A lone tryptophan lies in the binding site of this DUF2019 domain-containing protein from Heyndrickxia, on a largely helical surface that mixes hydrophobic side chains with glutamates.

Target sequence: MDIQKYINEYIDSCILHGCATEEGNDKLINKSYKKIITNYNNLKRLDDIGLKALVKLLDHSNLSVQLWSASHLLSFNENLSKNKLEKLLLETGIVSLNAEITLEEWGNNQLRF

Starting minibinder: MSALFSFSEIRKDLLNPMMTGFVVRVYIKEAGLSERDAFRAVIELFKAAIEDDDATDEERQRLVRSTRVLERRLQ

The predicted pose of the binder on its target:
């Protein structure tokens, strides 16, 4: 089942990226970043089915999964995504910094991954 | 201050919204800085990278915006 594999790897890689960020782990952050992008692109290629899967991840319990999915969804569902990112600004961890920079780039039409 | 990140690394690998938090955490971990001092160190790194001759206009503008966010957090 290709879509479920992509979803699972996206989730796992987002969680690892969050851990690597908090730990300052150079090797793990680069590996997880690449896996996130790969699995996002595979989900995006499936159009509505893949994008709907990402929308469900906005309610995932892990904040890094929320951050990444909201950030990837900005160009497809701006209001829902901005609402999630604005809630993440209220968090105390480093995820709130990344969310703030994501919103800054989006507001300047310069968001790129 | 030691070169924890080169300007090339900043421009090519670390200049995106999902990597700024990591850069801050590396300064805390490797240089033993408080969070506030790590923010200051990253701000100074980005300001220096803005002035690097090899930076494109797009890279400079992304650095300016990220620096602004970091500065807001220090206030």
């Amino acid at each position: 089942m290709d879509i479920q594999k992509y979803i699972n790897e996206y989730i796992d890689s987002c969680i690892l990226h969050g851990c690597a960020t908090e730990e300052g782990n150079d090797k793990l952050i680069n590996k997880s970043y690449k896996k996130i992008i790969t699995n996002y692109n595979n989900l995006k290629r499936l159009d509505d089915i893949g994008l709907k899967a990402l929308v469900k991840l906005l309610d995932h319990s892990n904040l890094s999964v929320q951050l990444w999915s909201a950030s990837h969804l900005l160009s497809f569902n701006e209001n829902l995504s901005k609402n999630k990112l604005e809630k993440l600004l209220l968090e105390t961890g480093i995820v709130s910094l990344n969310a703030e920079i994501t919103l800054e780039e989006w507001g300047n039409n310069q968001l790129r991954f | 201050m030691s070169a924890l990140f080169s300007f090339s690394e900043i421009r090519k690998d670390l200049l995106n919204p999902m990597m700024t938090g990591f850069v801050v955490r590396v300064y805390i971990k490797e240089a033993g800085l408080s969070e506030r001092d790590a923010f200051r160190a990253v701000i100074e790194l980005f300001k220096a990278a803005i002035e690097d001759d090899d930076a494109t206009d797009e890279e400079r503008q992304r650095l300016v915006r990220s620096t602004r966010v970091l500065e807001r957090r220090l206030q």

All structures and binding effects described here came from computer prediction, and none from experiment. Below, target residues are labelled as such, and all others belong to the 75-residue binder. Each mutant was built on, and compared with, the working design, meaning the best so far.

## Mutant 1

The swaps p.Met18His + p.Arg25Met + p.Phe46Tyr were predicted to strengthen binding, and all three entered the working design. In helix 2, His18 kept methionine's contacts with target Leu67, Trp68, Asn98 and Phe113, adding hydrogen bonds to target Ser71 and Thr102. Met25 traded a salt bridge with target Glu22 for hydrophobic contact with target Ile94. Position 46, in helix 3, made no lasting contact either way. No single swap could be credited.

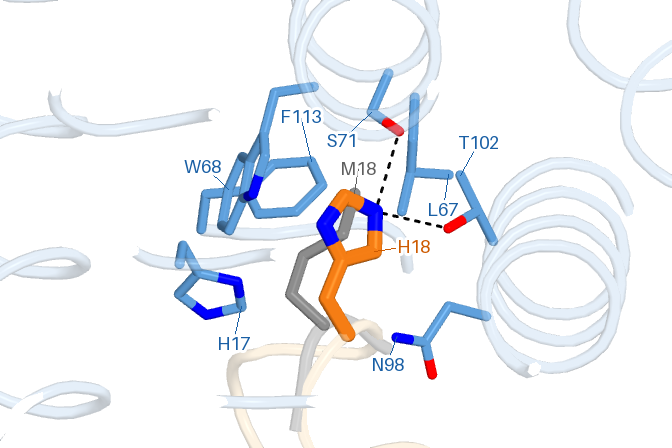
The p.Met18His swap near target Trp68, Ser71 and Thr102, with the old side chain gray, the new orange and target residues blue. The close-ups each come from a single predicted structure, whose polar contacts are dashed; the text follows the consensus of the predictions, so the two can differ.

## Mutant 2

Together, p.Gly21Ala + p.Leu70Gln + p.Arg72Lys were expected to hurt greatly. No reliable binding arrangement emerged. Previously, the Gly21 backbone in helix 2 had hydrogen-bonded to target Asn98, while in helix 4 Leu70 had touched target Leu97 and Arg72 had paired with target Glu100 and Glu104. Even alanine's methyl may have crowded glycine's close approach.

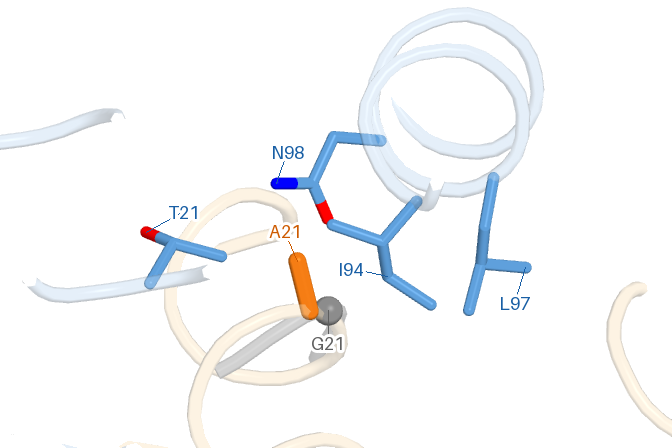
The p.Gly21Ala swap, overlaid on the earlier pose, near target Ile94, Leu97 and Asn98.

## Mutant 3

With p.Pro17Asp + p.His18Phe + p.Met25Leu, the design was far less likely to bind, by the model. The loop residue Pro17 had nestled against target Ile101, Leu111 and Phe113. Aspartate kept only the first and approached target Glu105, suggesting charge repulsion. Phe18 lost histidine's hydrogen bonds, whereas Leu25 preserved methionine's contacts.

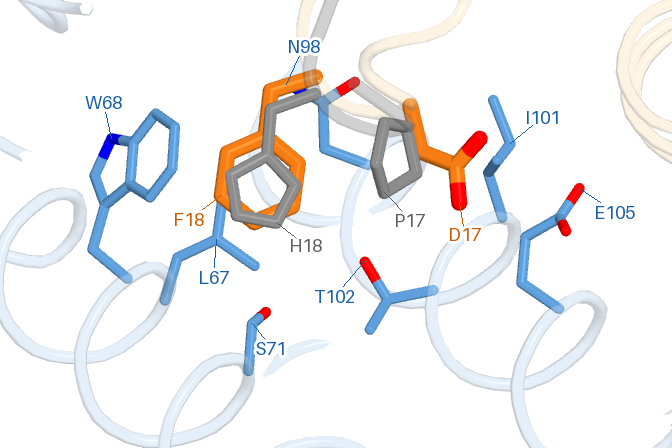
The p.Pro17Asp + p.His18Phe swaps beside target Trp68, Ile101 and Glu105.

## Mutant 4

The helix 2 pair p.Thr20Phe + p.Phe22Gln was predicted to impair binding severely. Phe22 had lain across target Thr21, Gly24, Asn25, Asp26 and Ile29; glutamine touched the last and hydrogen-bonded to target Asp26. Phe20 reached target Leu97 as well as Ile101, but His18 lost its bond to target Thr102, so the added bulk perhaps shifted the helix.

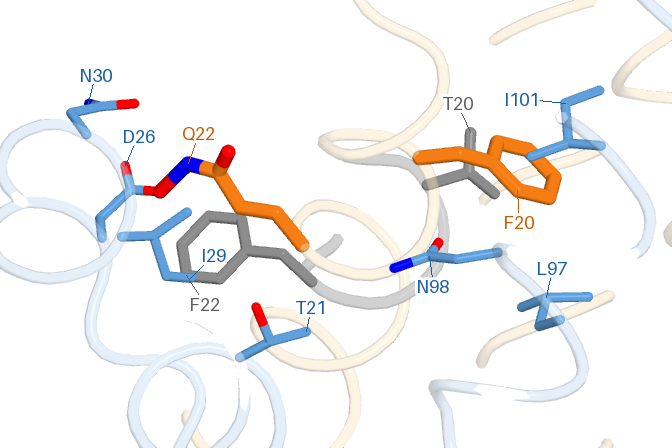
The p.Thr20Phe + p.Phe22Gln swaps with target Asp26, Ile29, Leu97 and Ile101.

## Mutant 5

Combining p.Pro17Leu + p.Glu58Ala was predicted to weaken binding. Leu17 left target Ile101 and Leu111 for target Trp68 and Thr102, and Ala58 in helix 4 gave up a salt bridge to target Arg112. Either change could have been responsible.

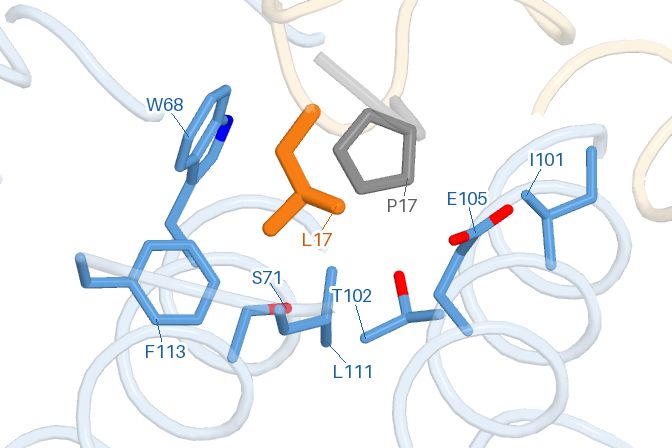
The p.Pro17Leu swap among target Trp68, Thr102 and Phe113.

## Mutant 6

The swaps p.His18Phe + p.Phe39Tyr were expected to make little difference and were not kept. Phe18 lacked histidine's side-chain hydrogen bonds but retained its packing and, this time, the backbone bond to target Asn98. In helix 3, Tyr39 firmed up a marginal contact with target Leu97. This tolerance pointed to Asp17 as the likelier problem in mutant 3.

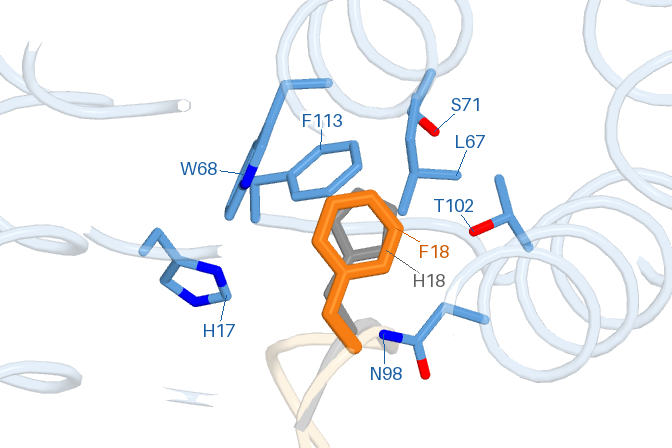
The p.His18Phe swap beside target His17, Leu67 and Trp68.

## Mutant 7

Introducing p.Met25Phe + p.Arg62Glu + p.Arg72Met was predicted to weaken binding drastically. The binder could not be placed with confidence. Both helix 4 arginines had formed salt bridges, Arg62 with target Glu105 and Arg72 with target Glu100 and Glu104. Removing them while adding an acid plausibly clashed with that negative surface, though Phe25 may have contributed.

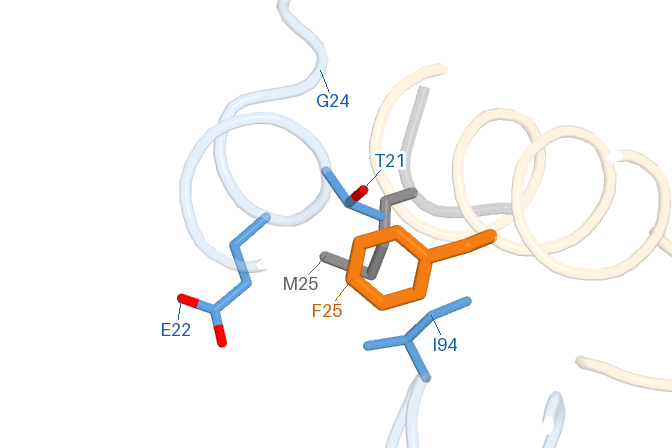
The p.Met25Phe swap near target Thr21, Glu22 and Ile94.

## Mutant 8

After p.Asn16Gly + p.Phe22Tyr, predicted binding was about the same, and the working design stood. Tyr22 kept most of phenylalanine's contacts, as befits a similar ring. In the loop, Gly16 only grazed target Tyr33, where asparagine had rested, but Met19 picked up that contact.

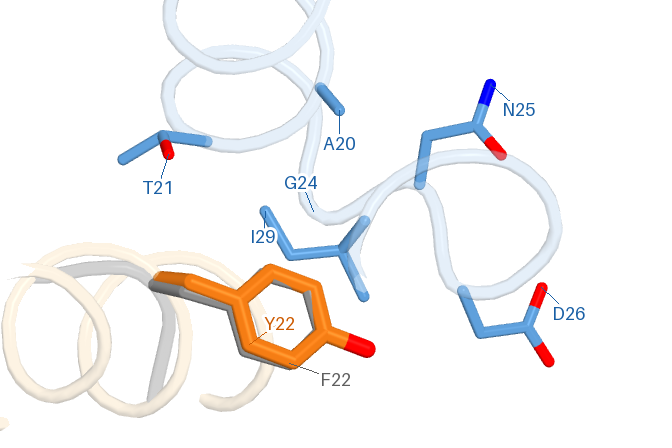
The p.Phe22Tyr swap with target Thr21, Gly24, Asp26 and Ile29.

## Mutant 9

The trio p.Gly21Gln + p.Lys29Glu + p.Ser66Gly was expected to hurt badly. Gln21 gained contacts with target Thr21, Ile94 and Leu97, yet His18 lost hydrogen bonds to target Ser71 and Asn98, as though the new side chain had wedged helix 2 away. Further along that helix, Glu29 set an acid against target Glu23. Position 66, in helix 4, still only brushed target Ile101.

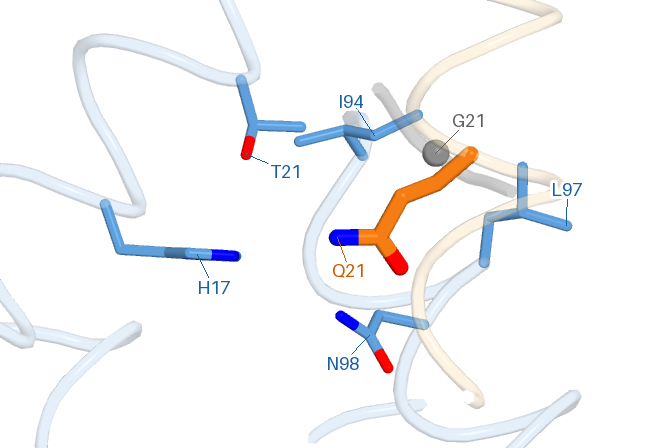
The p.Gly21Gln swap among target Thr21, Ile94, Leu97 and Asn98.

## Mutant 10

A design carrying p.Leu15Asp + p.Phe22Gln + p.Arg73Trp was about as likely to bind, by the model, and was set aside. Asp15, in the loop, made firmer contact with target Arg112, and Gln22 hydrogen-bonded to target His17. In helix 4, Trp73 still covered target Ser96 and Leu97, with a hydrogen bond replacing the salt bridge to target Glu100. A ring at position 22 thus seemed dispensable here, casting suspicion on Phe20 in mutant 4.

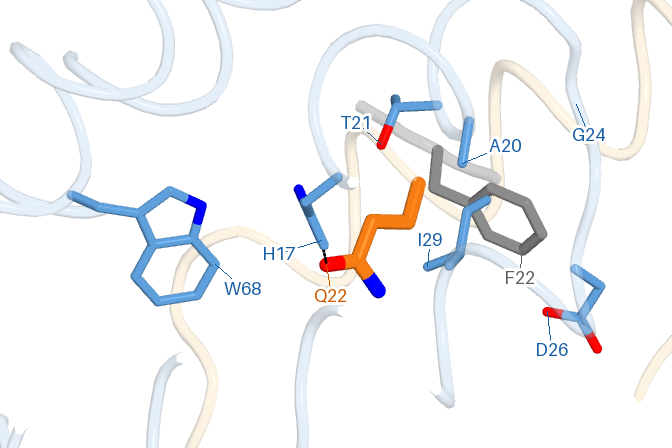
The p.Phe22Gln swap near target His17 and Ile29.

## Mutant 11

The pair p.Leu15Ile + p.Arg68Glu was predicted to leave binding essentially unchanged and was not adopted. Ile15 leaned on target Arg112. In helix 4, Glu68 replaced a salt bridge to target Glu104 with neighbouring like charges, suggesting that this bridge mattered little.

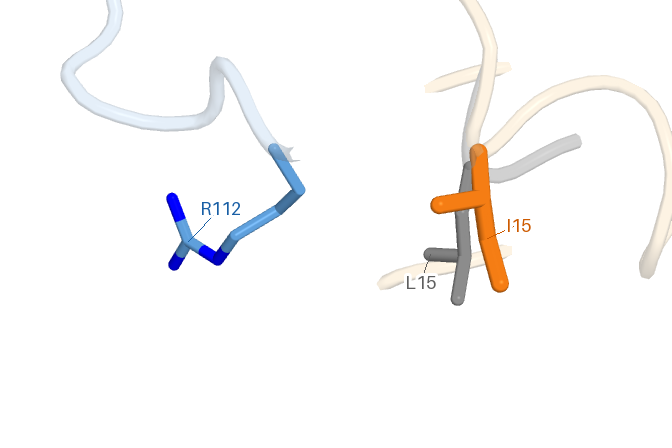
The p.Leu15Ile swap beside target Arg112.

## Mutant 12

Making p.Pro17Glu + p.Phe22Ile was predicted to impair binding sharply. Glu17 scarcely reached the target, Ile22 retained only target Ile29, and His18 lost hydrogen bonds to target Asn98 and Thr102. Again, an acid appeared a poor substitute for proline's compact hydrophobic ring, although its effect was not isolated.

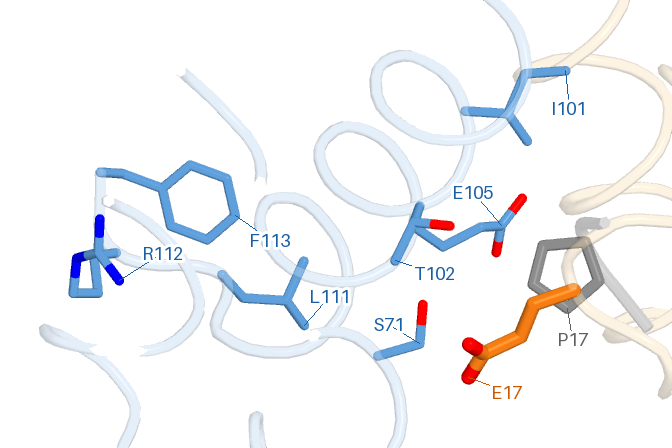
The p.Pro17Glu swap with target Ile101, Thr102 and Glu105.

## Mutant 13

By the model, p.Gly21Ser + p.Phe22Val made binding much less likely. Ser21 hydrogen-bonded to target Asn98, but His18 lost the same bonds as in mutant 9, consistent with position 21 having no room for a side chain. Val22 also shed all the ring's contacts except target Ile29.

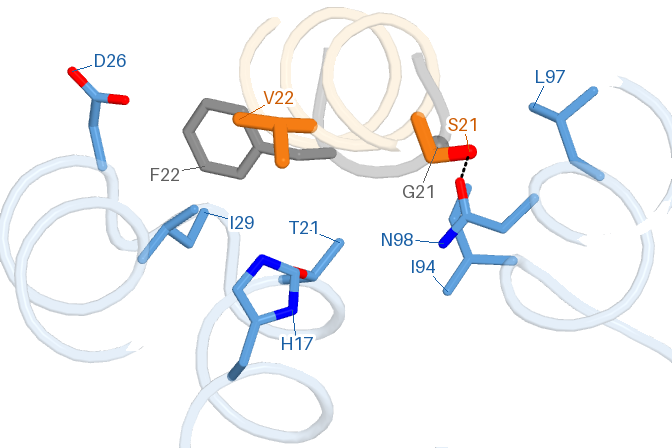
The p.Gly21Ser + p.Phe22Val swaps near target Ile29, Ile94 and Asn98.

## Mutant 14

The swaps p.Phe39Leu + p.Arg72Gln were expected neither to help nor to hurt, and were dropped. Leu39 lost a faint contact with target Leu97, which Thr20 now touched. Gln72 gave up the salt bridges to target Glu100 and Glu104, so losing Arg72 alone probably did not explain mutants 2 and 7.

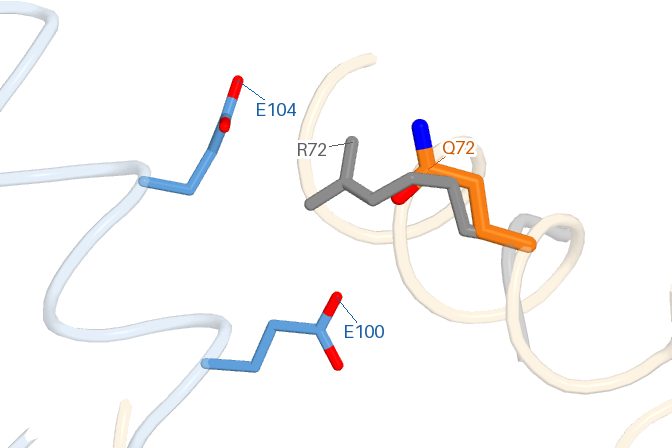
The p.Arg72Gln swap beside target Glu100 and Glu104.

## Mutant 15

Together, p.His18Ser + p.Met25Ser were predicted to weaken binding. Ser18 hydrogen-bonded to target His17, and Ser25 to the backbone of target Thr21, Glu22 and Gly24. These bonds apparently could not repay the lost packing against target Leu67, Trp68, Ile94 and Phe113.

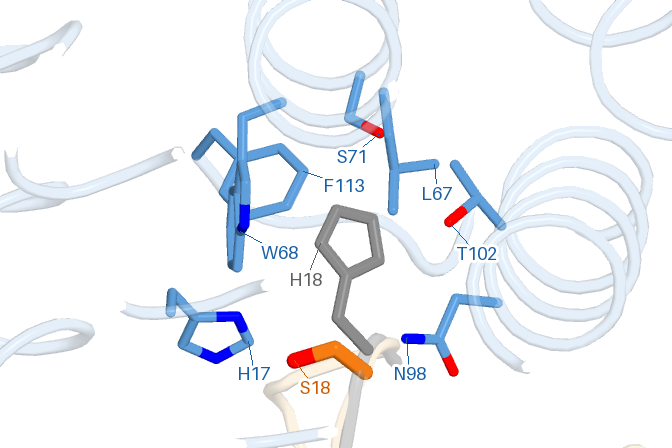
The p.His18Ser swap near target His17, Leu67 and Trp68.

## Mutant 16

With p.His18Met + p.Glu30Lys + p.Val42Thr, predicted binding hardly moved, so the working design remained. Met18 held target Leu67, Trp68 and Asn98, again suggesting that bulk mattered more here than side-chain hydrogen bonds. Lys30 in helix 2 gained a hydrogen bond to the backbone of target Gly24, while position 42 in helix 3 stayed off the interface.

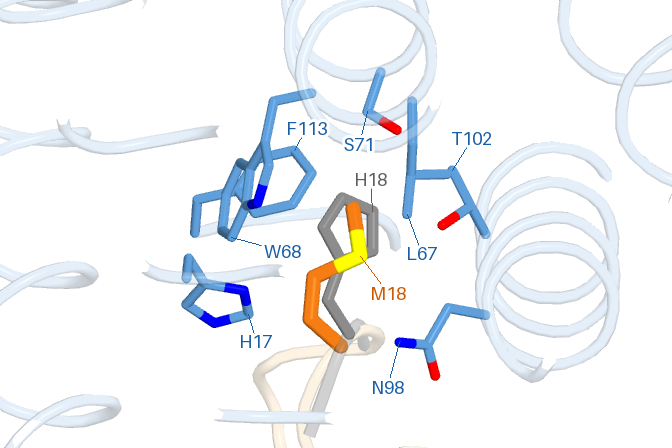
The p.His18Met swap among target Leu67, Trp68 and Asn98.

## Mutant 17

The pair p.Pro17Ser + p.Arg73Lys was expected to hurt. Ser17 hydrogen-bonded to target Glu105 but abandoned target Ile101 and Leu111. Lys73 preserved the salt bridge to target Glu100 but lost arginine's hydrogen bonds to target Ser96, and Arg65 in helix 4 lost its bridge to target Glu105. Any of these losses may have mattered.

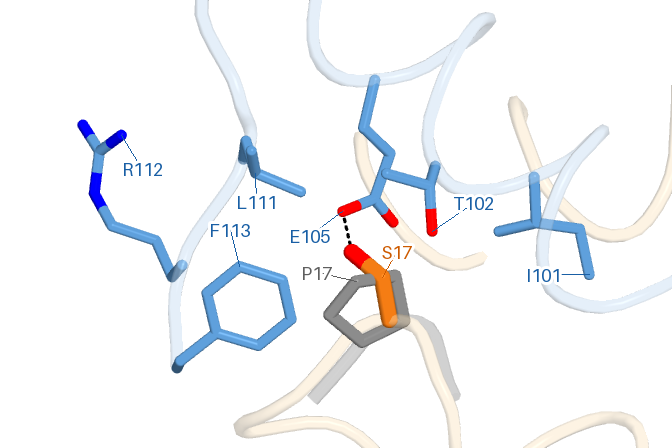
The p.Pro17Ser swap with target Ile101, Glu105 and Phe113.

## Mutant 18

The swaps p.Lys29Arg + p.Val69Ile were predicted to improve binding, and both were kept. Arg29 stayed against target Glu23 and added a hydrogen bond to the backbone of target Glu22. In helix 4, Ile69 touched target Glu100, Ile101 and Glu104 as valine had, perhaps filling the space better. Phe39 settled onto target Leu97, while some contacts elsewhere lapsed. Neither swap was tried alone.

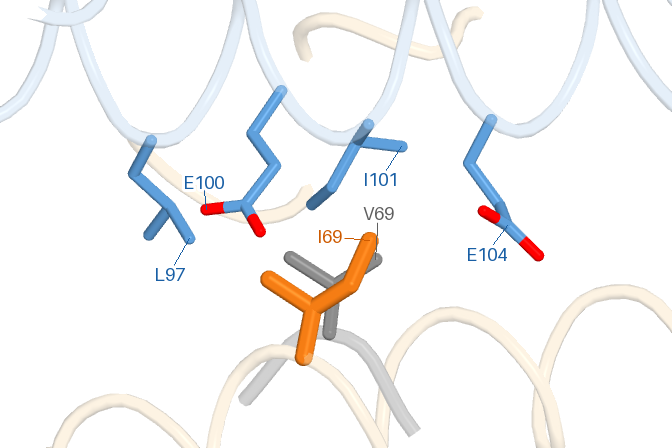
The p.Val69Ile swap beside target Glu100, Ile101 and Glu104.

## What the predictions favored

Mutant 18 was the best design overall, carrying p.Met18His + p.Arg25Met + p.Lys29Arg + p.Phe46Tyr + p.Val69Ile. Its interface was confidently modelled, and it was predicted to bind better than the start.

Final sequence: MSALFSFSEIRKDLLNPHMTGFVVMVYIREAGLSERDAFRAVIELYKAAIEDDDATDEERQRLVRSTRILERRLQ

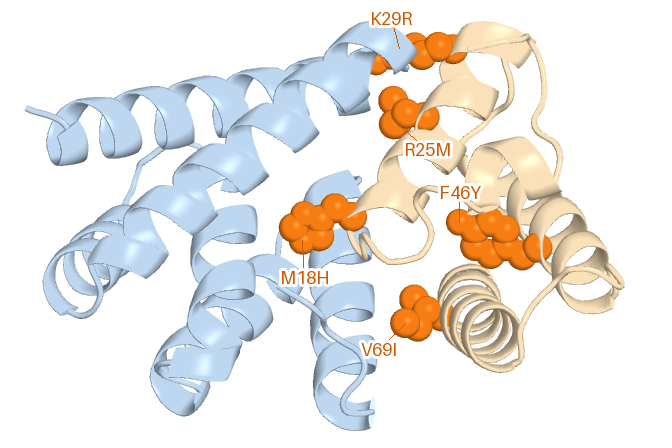
The final complex, with the target pale blue, the binder pale orange and side chains that differ from the start as orange spheres.

The predictions favored a close fit along helix 2 and its preceding loop: proline at 17 against target Ile101 and Leu111, a sizeable residue at 18 (histidine, methionine or phenylalanine) against target Trp68, and glycine at 21 beside target Asn98. An aromatic ring gave the broadest contact at 22, although glutamine was tolerated once. Met25, Arg29 and Ile69 accompanied the predicted gains.

Along helix 4, the preferred design faced the target's glutamates with arginines at 62, 65 and 73, while those at 68 and 72 appeared replaceable. The changes to avoid, all inferred from combined swaps, were replacing Pro17 (especially with an acid), adding a side chain at 21, placing valine or isoleucine at 22, enlarging 20 to phenylalanine, shrinking 18 and 25 together, and reversing the charge at 62.